Engineer: An arginine on a helix of our target, a DUF2132 domain-containing protein, sits where the heavy and light chains of an antibody Fv meet it.

The target sequence is: MNTSNDPLHGKKLAEILDELLDYYGGFEGLSRKIEIRCFCIDPSVKSSLRFLRTTPWAREKVENLYLYVLRQKAKQAS

The starting Fv, numbered sequentially along each chain, is: VH: EVKLVESGPELKKPGETVKISCKASGFSLTRYAVNWVKQAPGKGLKWMGWITGFLGRSTYADDFKGRFAFSLETSASTAYLQINNLKNEDTATYFCARDSGHRIILEYWGQGTTLTVSS VL: DIVMTQAPATLSVTPGDRVSLSCRASQSVYNYLYWYQQKSHESPRLLLKYTSQSVSGIPSRFSGSGSGSDFTLTINSVEPEDVGMYYCQNDIYSRATFGGGTKLEIK

Modelled complex:
């Protein structure tokens, strides 16, 4: 049995990025929330995933922001 | 051909303002960032920050938050560095450089602008 | 804040020597380490990217190695035109930090 205290268990980076883009209103909103160059300079979903998959410090920041967003959505739903 | 041409040498007094230009050709200021780098006489390179045309985004190194302002005139393919309330320690050569986009790899450099600030 | 430390500060060599320049970071920068050369009264130029990746137009005598926080620029056989300053730089956290530089001079 897979006991998941990790809200990112099974979650793909592409899904995380899509949800963050939806939550923050595209790359404009996302780039204002988190300073990562792939969101600030000629951004696209494809180029951002390539950057995040090769940039551990940036992926960590994105995942932490996603955890924050999940907590905010949970508050709004209750 | 990517090319960065900076404005000529500046001689200023403390308290004055200077605006250094960096004319870019061969690339779009919305697809790359222009970085500014300071080199005081006899000293090493010190990164000042970057600016890009996408959403007018810019980042300053901590030591350059305040009297320093980056700007772009995208229709003229020109980046600017403005330094207000000049101090003697602002005496330096200022380089503009184009990075690689998502990484700060300074692939192309301007020739540098020498600024002398003296009483 | 990432501190980049280069050693030695000055390196005096004879043409033909194989030399190594050290660059150390105060924390891991993975392989995002770039090397620059600056000759007297000139702009810097990029020598290597991603620790060891060659750059078009740069002589093959320049090579790089290392990972994490400890990096080396090697000049296999120094030529007189190699005189100048050598800087390492990382771009961790979307910010750039240069090392203090190593001066290479010919005896």
């Amino acid at each position: 049995m897979n006991t998941s205290n990790d809200p990112l268990h099974g979650k793909k980076l592409a899904e995380i990025l899509d949800e963050l883009l939806d939550y923050y209103g595209g790359f404009e909103g996302l780039s204002r929330k988190i300073e990562i160059r792939c969101f600030c300079i000629d951004p696209s979903v494809k180029s951002s995933l390539r950057f995040l998959r090769t940039t551990p410090w940036a992926r960590e920041k994105v995942e932490n922001l996603y955890l924050y967003v999940l907590r905010q959505k949970a508050k709004q739903a209750s | 051909e990517v090319k960065l041409v900076e404005s000529g040498p500046e001689l200023k007094k403390p308290g004055e303002t200077v605006k250094i230009s960096c004319k870019a050709s061969g690339f779009s200021l919305t697809r790359y960032a222009v970085n500014w780098v300071k080199q005081a006489p006899g000293k090493g390179l010190k990164w000042m920050g970057w600016i890009t045309g996408f959403l007018g985004r810019s980042t300053y190194a901590d030591d350059f938050k305040g009297r320093f302002a980056f700007s772009l005139e995208t229709s003229a393919s020109t980046a600017y560095l403005q330094i207000n309330n000049l101090k003697n320690e602002d005496t330096a050569t200022y380089f503009c450089a184009r990075d690689s986009g998502h990484r700060i790899i300074l692939e192309y450099w301007g020739q540098g602008t020498t600024l002398t600030v003296s009483s | 804040d990432i501190v980049m430390t280069q050693a030695p500060a000055t390196l005096s060599v004879t043409p033909g020597d194989r030399v190594s320049l050290s660059c150390r970071a105060s924390q891991s920068v993975y392989n995002y380490l770039y090397w620059y050369q600056q000759k007297s009264h000139e702009s810097p130029r990029l020598l290597l990217k991603y620790t060891s990746q060659s750059v078009s137009g740069i002589p093959s005598r320049f090579s790089g190695s290392g990972s994490g926080s400890d990096f080396t620029l090697t000049i296999n056989s120094v030529e007189p035109e190699d005189v100048g300053m050598y800087y390492c730089q990382n771009d961790i956290y979307s910010r750039a930090t240069f090392g203090g530089g190593t001066k290479l001079e010919i005896k």

Analyst: Every structure and outcome here is a prediction, with no experiment behind it. That arginine, target R37, forms a salt bridge with heavy D99 and hydrogen bonds with the backbone of heavy G101 and H102. Heavy CDR-H2 lies against target C40, while the light chain covers target P56 and W57. This design is our first reference.

Engineer: What happens with heavy D99->A / heavy G101->N / light S94->F?

Analyst: Predicted affinity decreases sharply. In the reference, these CDR-H3 and CDR-L3 residues all engage target R37, with light S94 bonding to its backbone. Alanine cannot keep the salt bridge, and phenylalanine has no hydroxyl to offer. The variant has no reliable pose, so the blame cannot be divided.

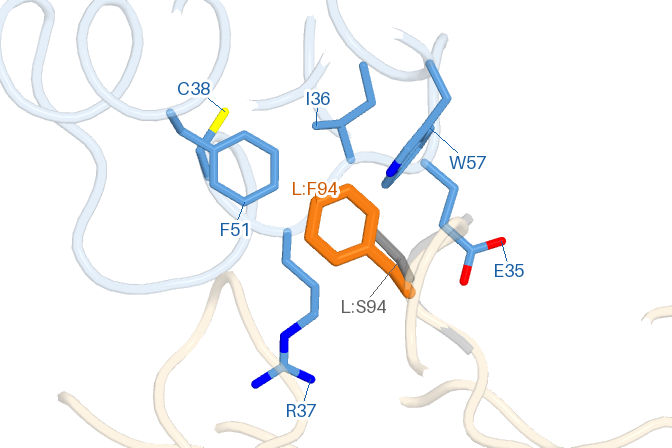
Light S94->F laid onto the reference pose near target R37 and W57, with the old side chain gray, the new one orange and target residues blue. Dashes in these pictures mark polar contacts in a single prediction; the description keeps to bonds found in a majority of the models.

Engineer: And heavy G101->S / heavy I104->V / light Y30->F?

Analyst: It is far inferior by the score, and its placement is uncertain. Heavy G101 and I104 originally meet target R37, and light Y30 in CDR-L1 rests on target P56. The swaps are chemically modest, but even serine might disturb a backbone shape that glycine allows.

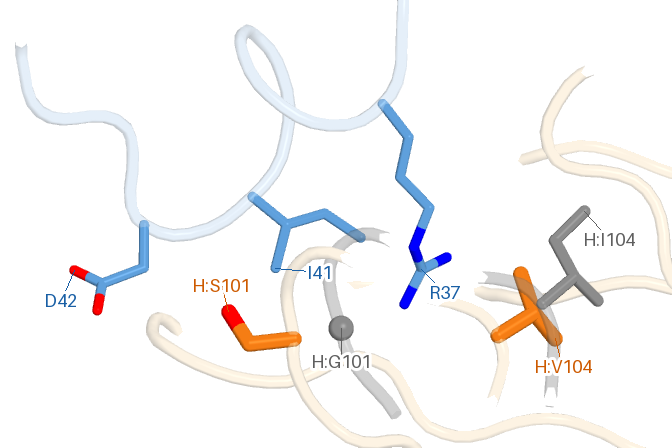
Heavy G101->S / I104->V beside target R37, I41 and D42.

Engineer: How does heavy F54->Y / light T51->V / light Y93->S fare?

Analyst: Predicted affinity decreases. Heavy 54 in CDR-H2 keeps target P43 but trades C40 for D42. Serine at light 93 only grazes target W57, where tyrosine lies against it, so lost ring packing is a plausible cost. Light 51 in CDR-L2 has no lasting contact either way.

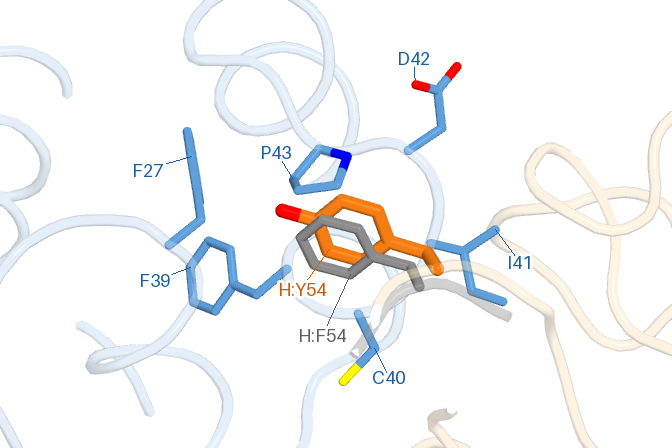
Heavy F54->Y with target C40, D42 and P43.

Engineer: What about heavy R31->L alone?

Analyst: There is a large decrease in predicted affinity. This CDR-H1 arginine pairs with target D42, and with leucine no dependable pose emerges. That suggests the acidic loop residue needs a charged partner, which a hydrocarbon cannot supply.

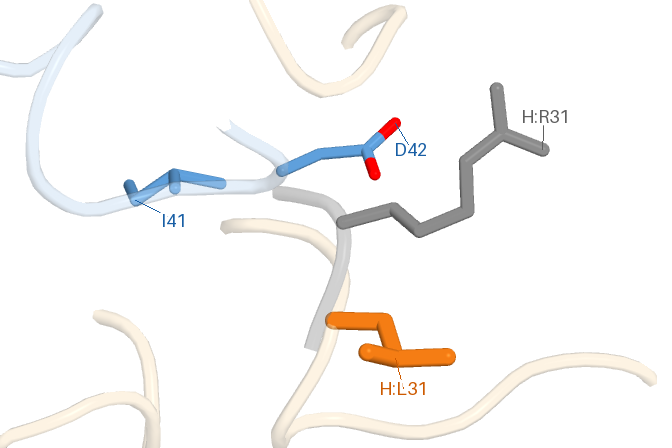
Heavy R31->L next to target I41 and D42.

Engineer: What does light I92->V do?

Analyst: Predicted affinity increases, and this variant becomes the reference. Both side chains sit against target W57 from CDR-L3, so valine may simply fit the indole more comfortably. The contacts don't explain the gain, since heavy H102 loses its backbone bond to target R37 and heavy I104 loosens there too.

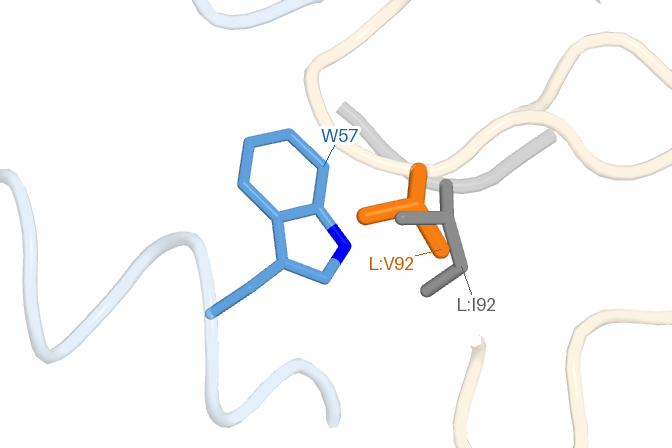
Light I92->V beside target W57.

Engineer: From there, how about heavy I104->L?

Analyst: Predicted affinity is essentially unchanged, so the reference keeps isoleucine. Leucine settles against target R37, which isoleucine now only brushes. Heavy H102 also regains its bond to R37 and contacts target S47, yet these additions bring no clear benefit.

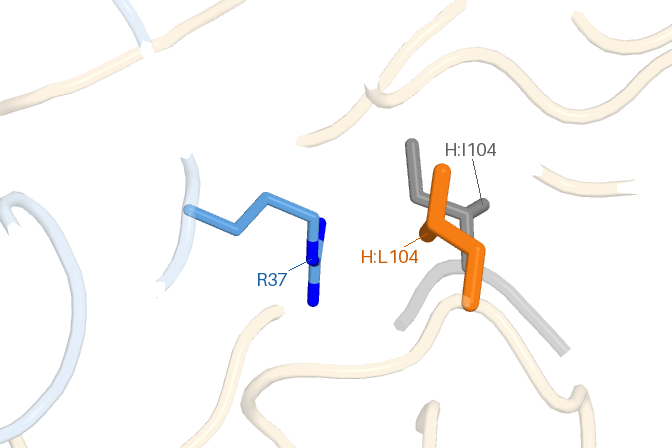
Heavy I104->L beside target R37.

Engineer: And heavy Y32->N / light D91->R / light Y93->L?

Analyst: By the score it is far inferior, with no trustworthy pose. In the reference, heavy Y32 skims target I41, light D91 skims target W57, and light Y93 lies against W57 and K61. Losing that ring could hurt, as could reversing a charge near a site bearing target R37 and K61.

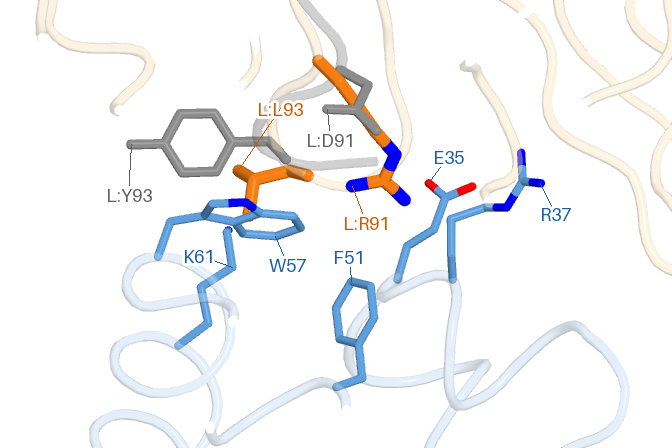
Light Y93->L / D91->R laid onto the reference pose near target R37, W57 and K61.

Engineer: What comes of heavy A33->G / heavy R57->L / light Y93->F?

Analyst: This variant is superior by the score, and all its swaps enter the reference. Heavy 57 exchanges a hydrogen bond to target S31 for nonpolar contact with C40. Nearby, heavy T52 gains a bond to the target C40 backbone, heavy W50 reaches target E35, and heavy F54 reaches target F27. Leucine may let CDR-H2 seat more closely, though its effect isn't isolated. Light F93 keeps target W57 and K61 without a hydroxyl, and heavy 33 stays marginal.

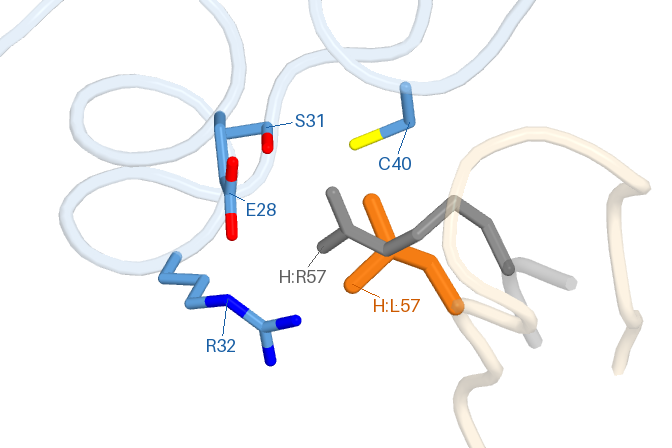
Heavy R57->L among target E28, S31, R32 and C40.

Engineer: How about heavy L55->W / light V92->A / light F93->Y?

Analyst: Predicted affinity decreases steeply, and the variant cannot be placed reliably. Heavy L55 leans on target E28, where tryptophan may be too bulky, and alanine at light 92 may be too short to cover target W57. Tyrosine at light 93 is less suspect, since earlier references carry it.

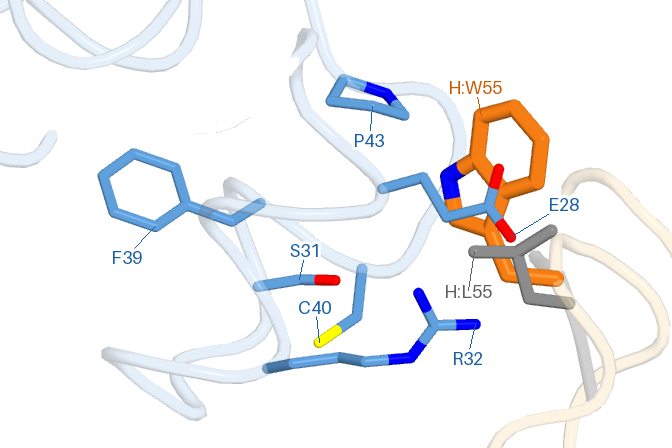
Heavy L55->W near target E28, S31 and R32.

Engineer: What does heavy R103->Y change?

Analyst: It is about level by the score, so arginine stays. Tyrosine in this CDR-H3 position keeps the packing with target F51 and the bond to T55, but drops the bond to T54. Heavy H102 shifts from target I41 to S47, while light Y32 gains contact with target T55 and W57, perhaps offsetting the losses.

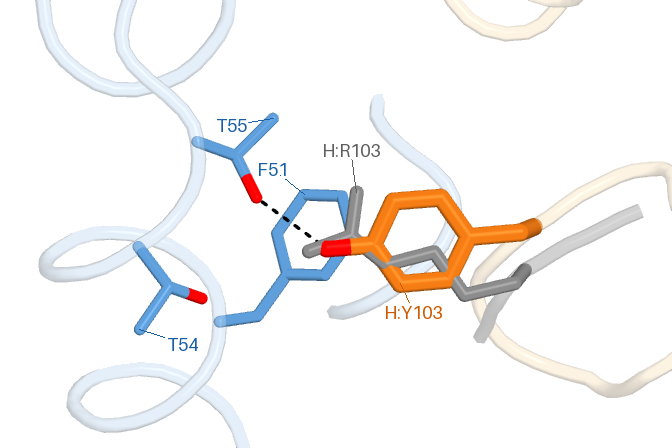
Heavy R103->Y with target F51, T54 and T55.

Engineer: And heavy T30->M / F54->I / R103->P?

Analyst: That one is far inferior by the score. Isoleucine at heavy 54 meets target D42, giving up the ring's spread over F27, E28, C40 and P43. Proline at heavy 103 loses the bonds to target T54 and T55 and hardly reaches F51. Heavy 30 remains peripheral, and heavy T52 loses its bond to target C40. Both CDR-H2 and CDR-H3 seem to suffer.

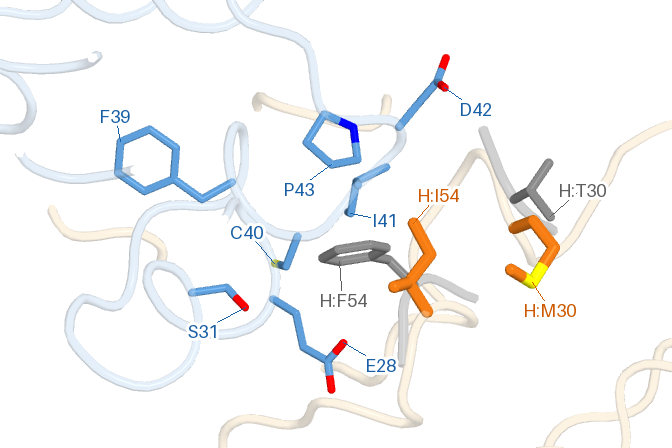
Heavy F54->I / T30->M near target C40, I41, D42 and P43.

Engineer: What about heavy G101->E by itself?

Analyst: Predicted affinity decreases greatly, leaving no credible pose. An acid might seem a natural partner for target R37, but glycine bonds to it through the backbone. A side chain here probably crowds the site or distorts the loop, which would also fit the asparagine and serine variants.

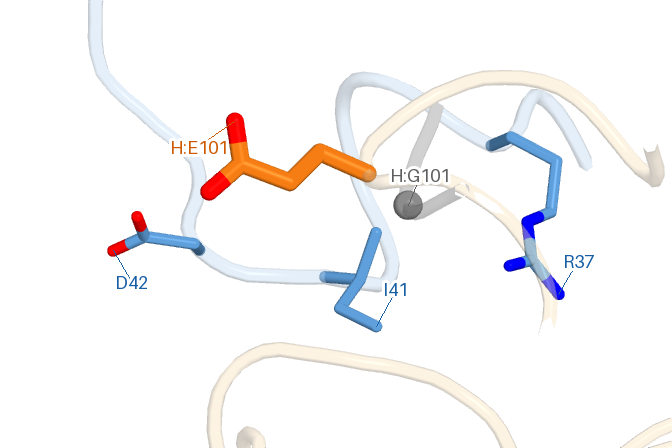
Heavy G101->E laid onto the reference pose beside target R37, I41 and D42.

Engineer: How does heavy T59->R / heavy H102->Y / light Y30->W compare?

Analyst: It is much inferior by the score, and its new contacts are unknown. In the reference, heavy T59 bonds to target E35, heavy H102 nestles among target C38, I41 and F51, and light Y30 covers target P56 and W57. Every replacement is larger, so crowding is plausible, and tyrosine may not reproduce histidine's bond to the target I41 backbone.

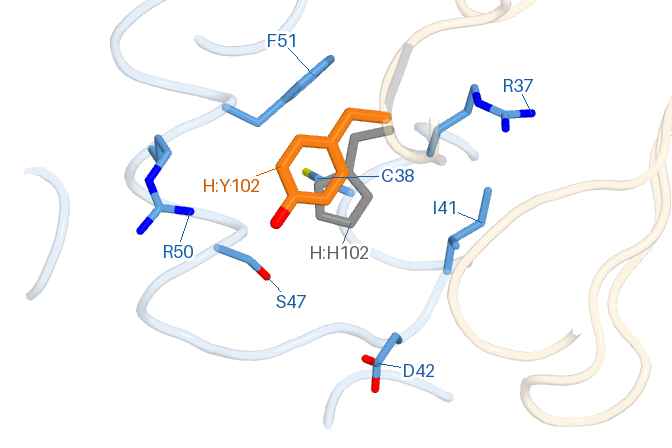
Heavy H102->Y among target C38, I41, S47 and F51.

Engineer: What follows from heavy T30->L / heavy R103->H / light R95->N?

Analyst: A large decrease in predicted affinity. Histidine still meets target F51 but bonds to neither T54 nor T55. Light R95 in CDR-L3 forms a salt bridge with target E35 in this reference, which the shorter, neutral asparagine loses. Heavy 30 hardly touches the target either way, so the polar losses are the likelier cause.

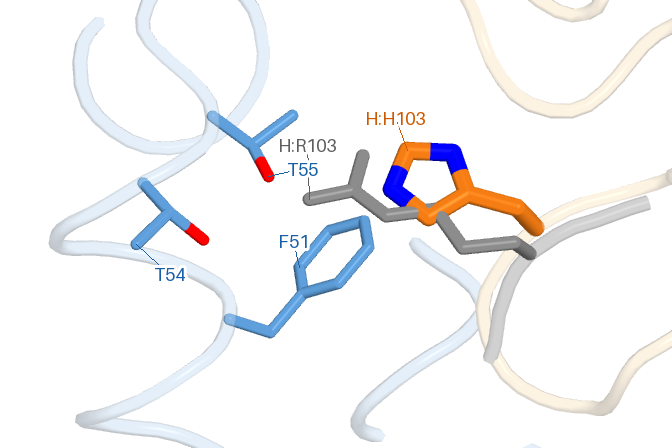
Heavy R103->H with target F51, T54 and T55.

Engineer: And heavy R31->Y / G33->Q / G101->D?

Analyst: The variant is far inferior by the score and has no settled pose. It removes the partner of target D42 and the glycine bonded to target R37, both at positions already sensitive to single swaps. Glutamine at heavy 33 adds bulk near target R37 and I41, with unknown effect.

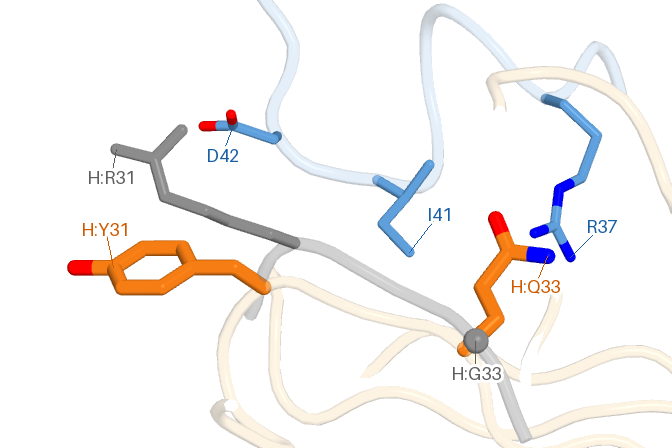
Heavy R31->Y / G33->Q laid onto the reference pose near target R37, I41 and D42.

Engineer: What does light Y32->R do?

Analyst: Predicted affinity decreases sharply. This CDR-L1 tyrosine bonds to the backbone of target T54, and the arginine variant cannot be positioned with confidence. Its length or positive charge may suit this spot poorly.

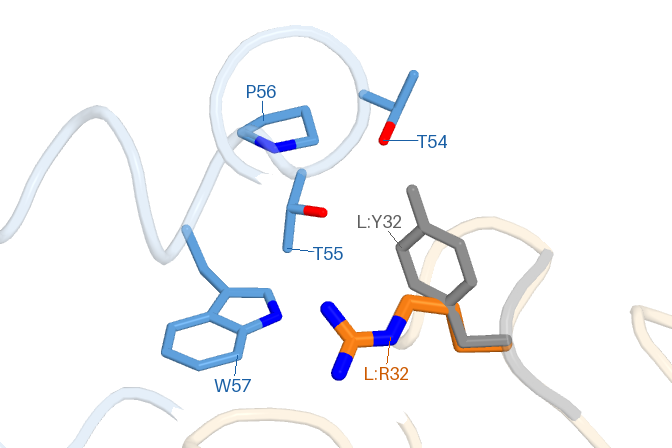
Light Y32->R laid onto the reference pose by target T54, T55, P56 and W57.

Engineer: How about heavy S58->T / heavy I104->L / light Y32->Q?

Analyst: Predicted affinity increases, making this the reference. Light Q32 hydrogen bonds to target W57, replacing tyrosine's bond to T54. Heavy 58 still only skims target E35, heavy 104 stays against target R37, and heavy T52 adds packing with target C40. Leucine alone is neutral in an earlier background, so glutamine is a tempting explanation, but no variant isolates it.

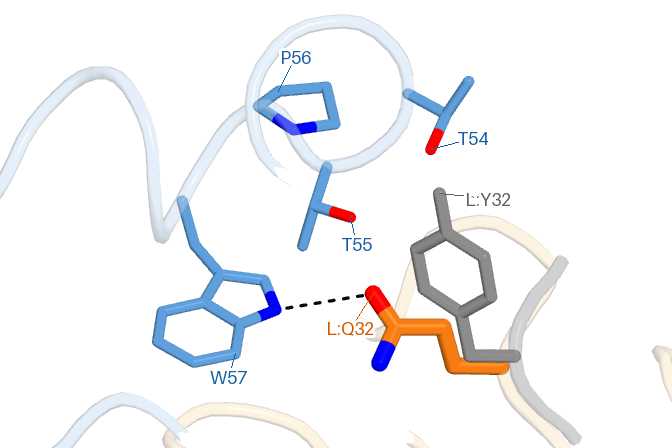
Light Y32->Q by target T54, T55, P56 and W57.

Engineer: And heavy L57->R / light Q32->E / light V92->I?

Analyst: By the score it is far inferior. Heavy 57 returns from target C40 to S31, while heavy T52 loses its hold on C40 and heavy W50 leaves target E35. This mirrors the earlier gains and supports the idea that leucine helps seat CDR-H2. Both light positions keep their contacts with target W57, though the new charge and the return to isoleucine may also cost something.

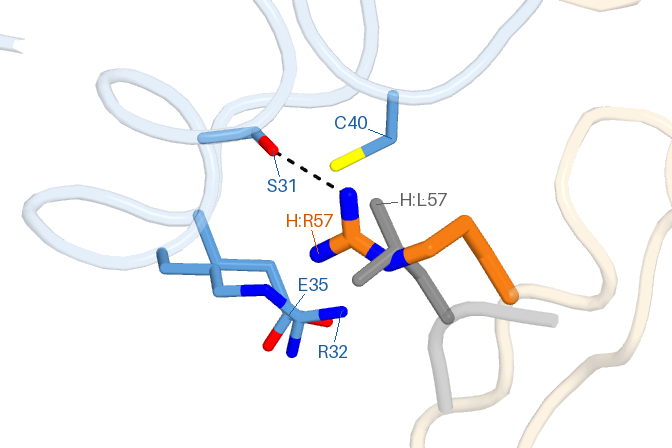
Heavy L57->R among target S31, R32, E35 and C40.

Engineer: Which design comes out best overall?

Analyst: The one carrying heavy A33->G / R57->L / S58->T / I104->L and light Y32->Q / I92->V / Y93->F. It is far superior to the start by the score, and its interface is predicted with confidence.

Its sequence is: VH: EVKLVESGPELKKPGETVKISCKASGFSLTRYGVNWVKQAPGKGLKWMGWITGFLGLTTYADDFKGRFAFSLETSASTAYLQINNLKNEDTATYFCARDSGHRLILEYWGQGTTLTVSS VL: DIVMTQAPATLSVTPGDRVSLSCRASQSVYNQLYWYQQKSHESPRLLLKYTSQSVSGIPSRFSGSGSGSDFTLTINSVEPEDVGMYYCQNDVFSRATFGGGTKLEIK

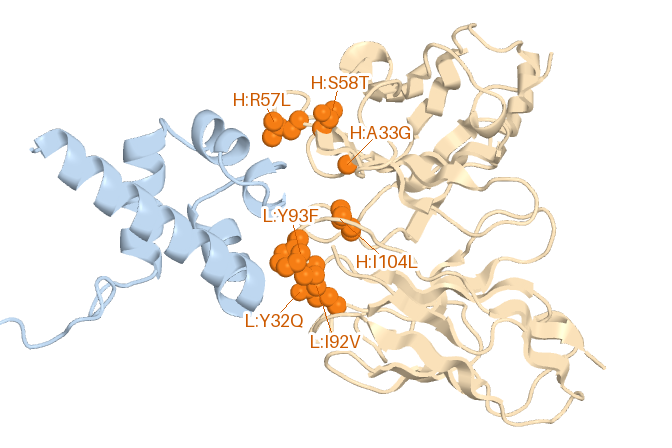
The whole final complex, with the target pale blue, the binder pale orange and side chains that differ from the start as orange spheres.

Engineer: So what does this target want from a binder?

Analyst: The predictions favor surrounding target R37 with an acid at heavy 99, glycine at heavy 101, isoleucine or leucine at heavy 104 and a small hydroxyl side chain at light 94. Arginines at heavy 31 and light 95 answer target D42 and E35. Among these, single swaps most directly support heavy G101 and R31.

Around target C40, they favor a largely hydrophobic CDR-H2 with heavy W50, F54 and L57, plus heavy T52 for a bond to the target backbone. Target F51 takes histidine at heavy 102 and, at heavy 103, arginine or tyrosine able to bond with target T55. Target W57 is best served by valine at light 92, aromatic rings at light 30 and 93, and probably a neutral hydrogen-bonding residue at light 32.

They argue against any side chain at heavy 101, against arginine at light 32 and against breaking the salt bridges. Less certainly, because those swaps come in groups, they also disfavor enlarging heavy 102 or removing the rings at heavy 54 and light 93.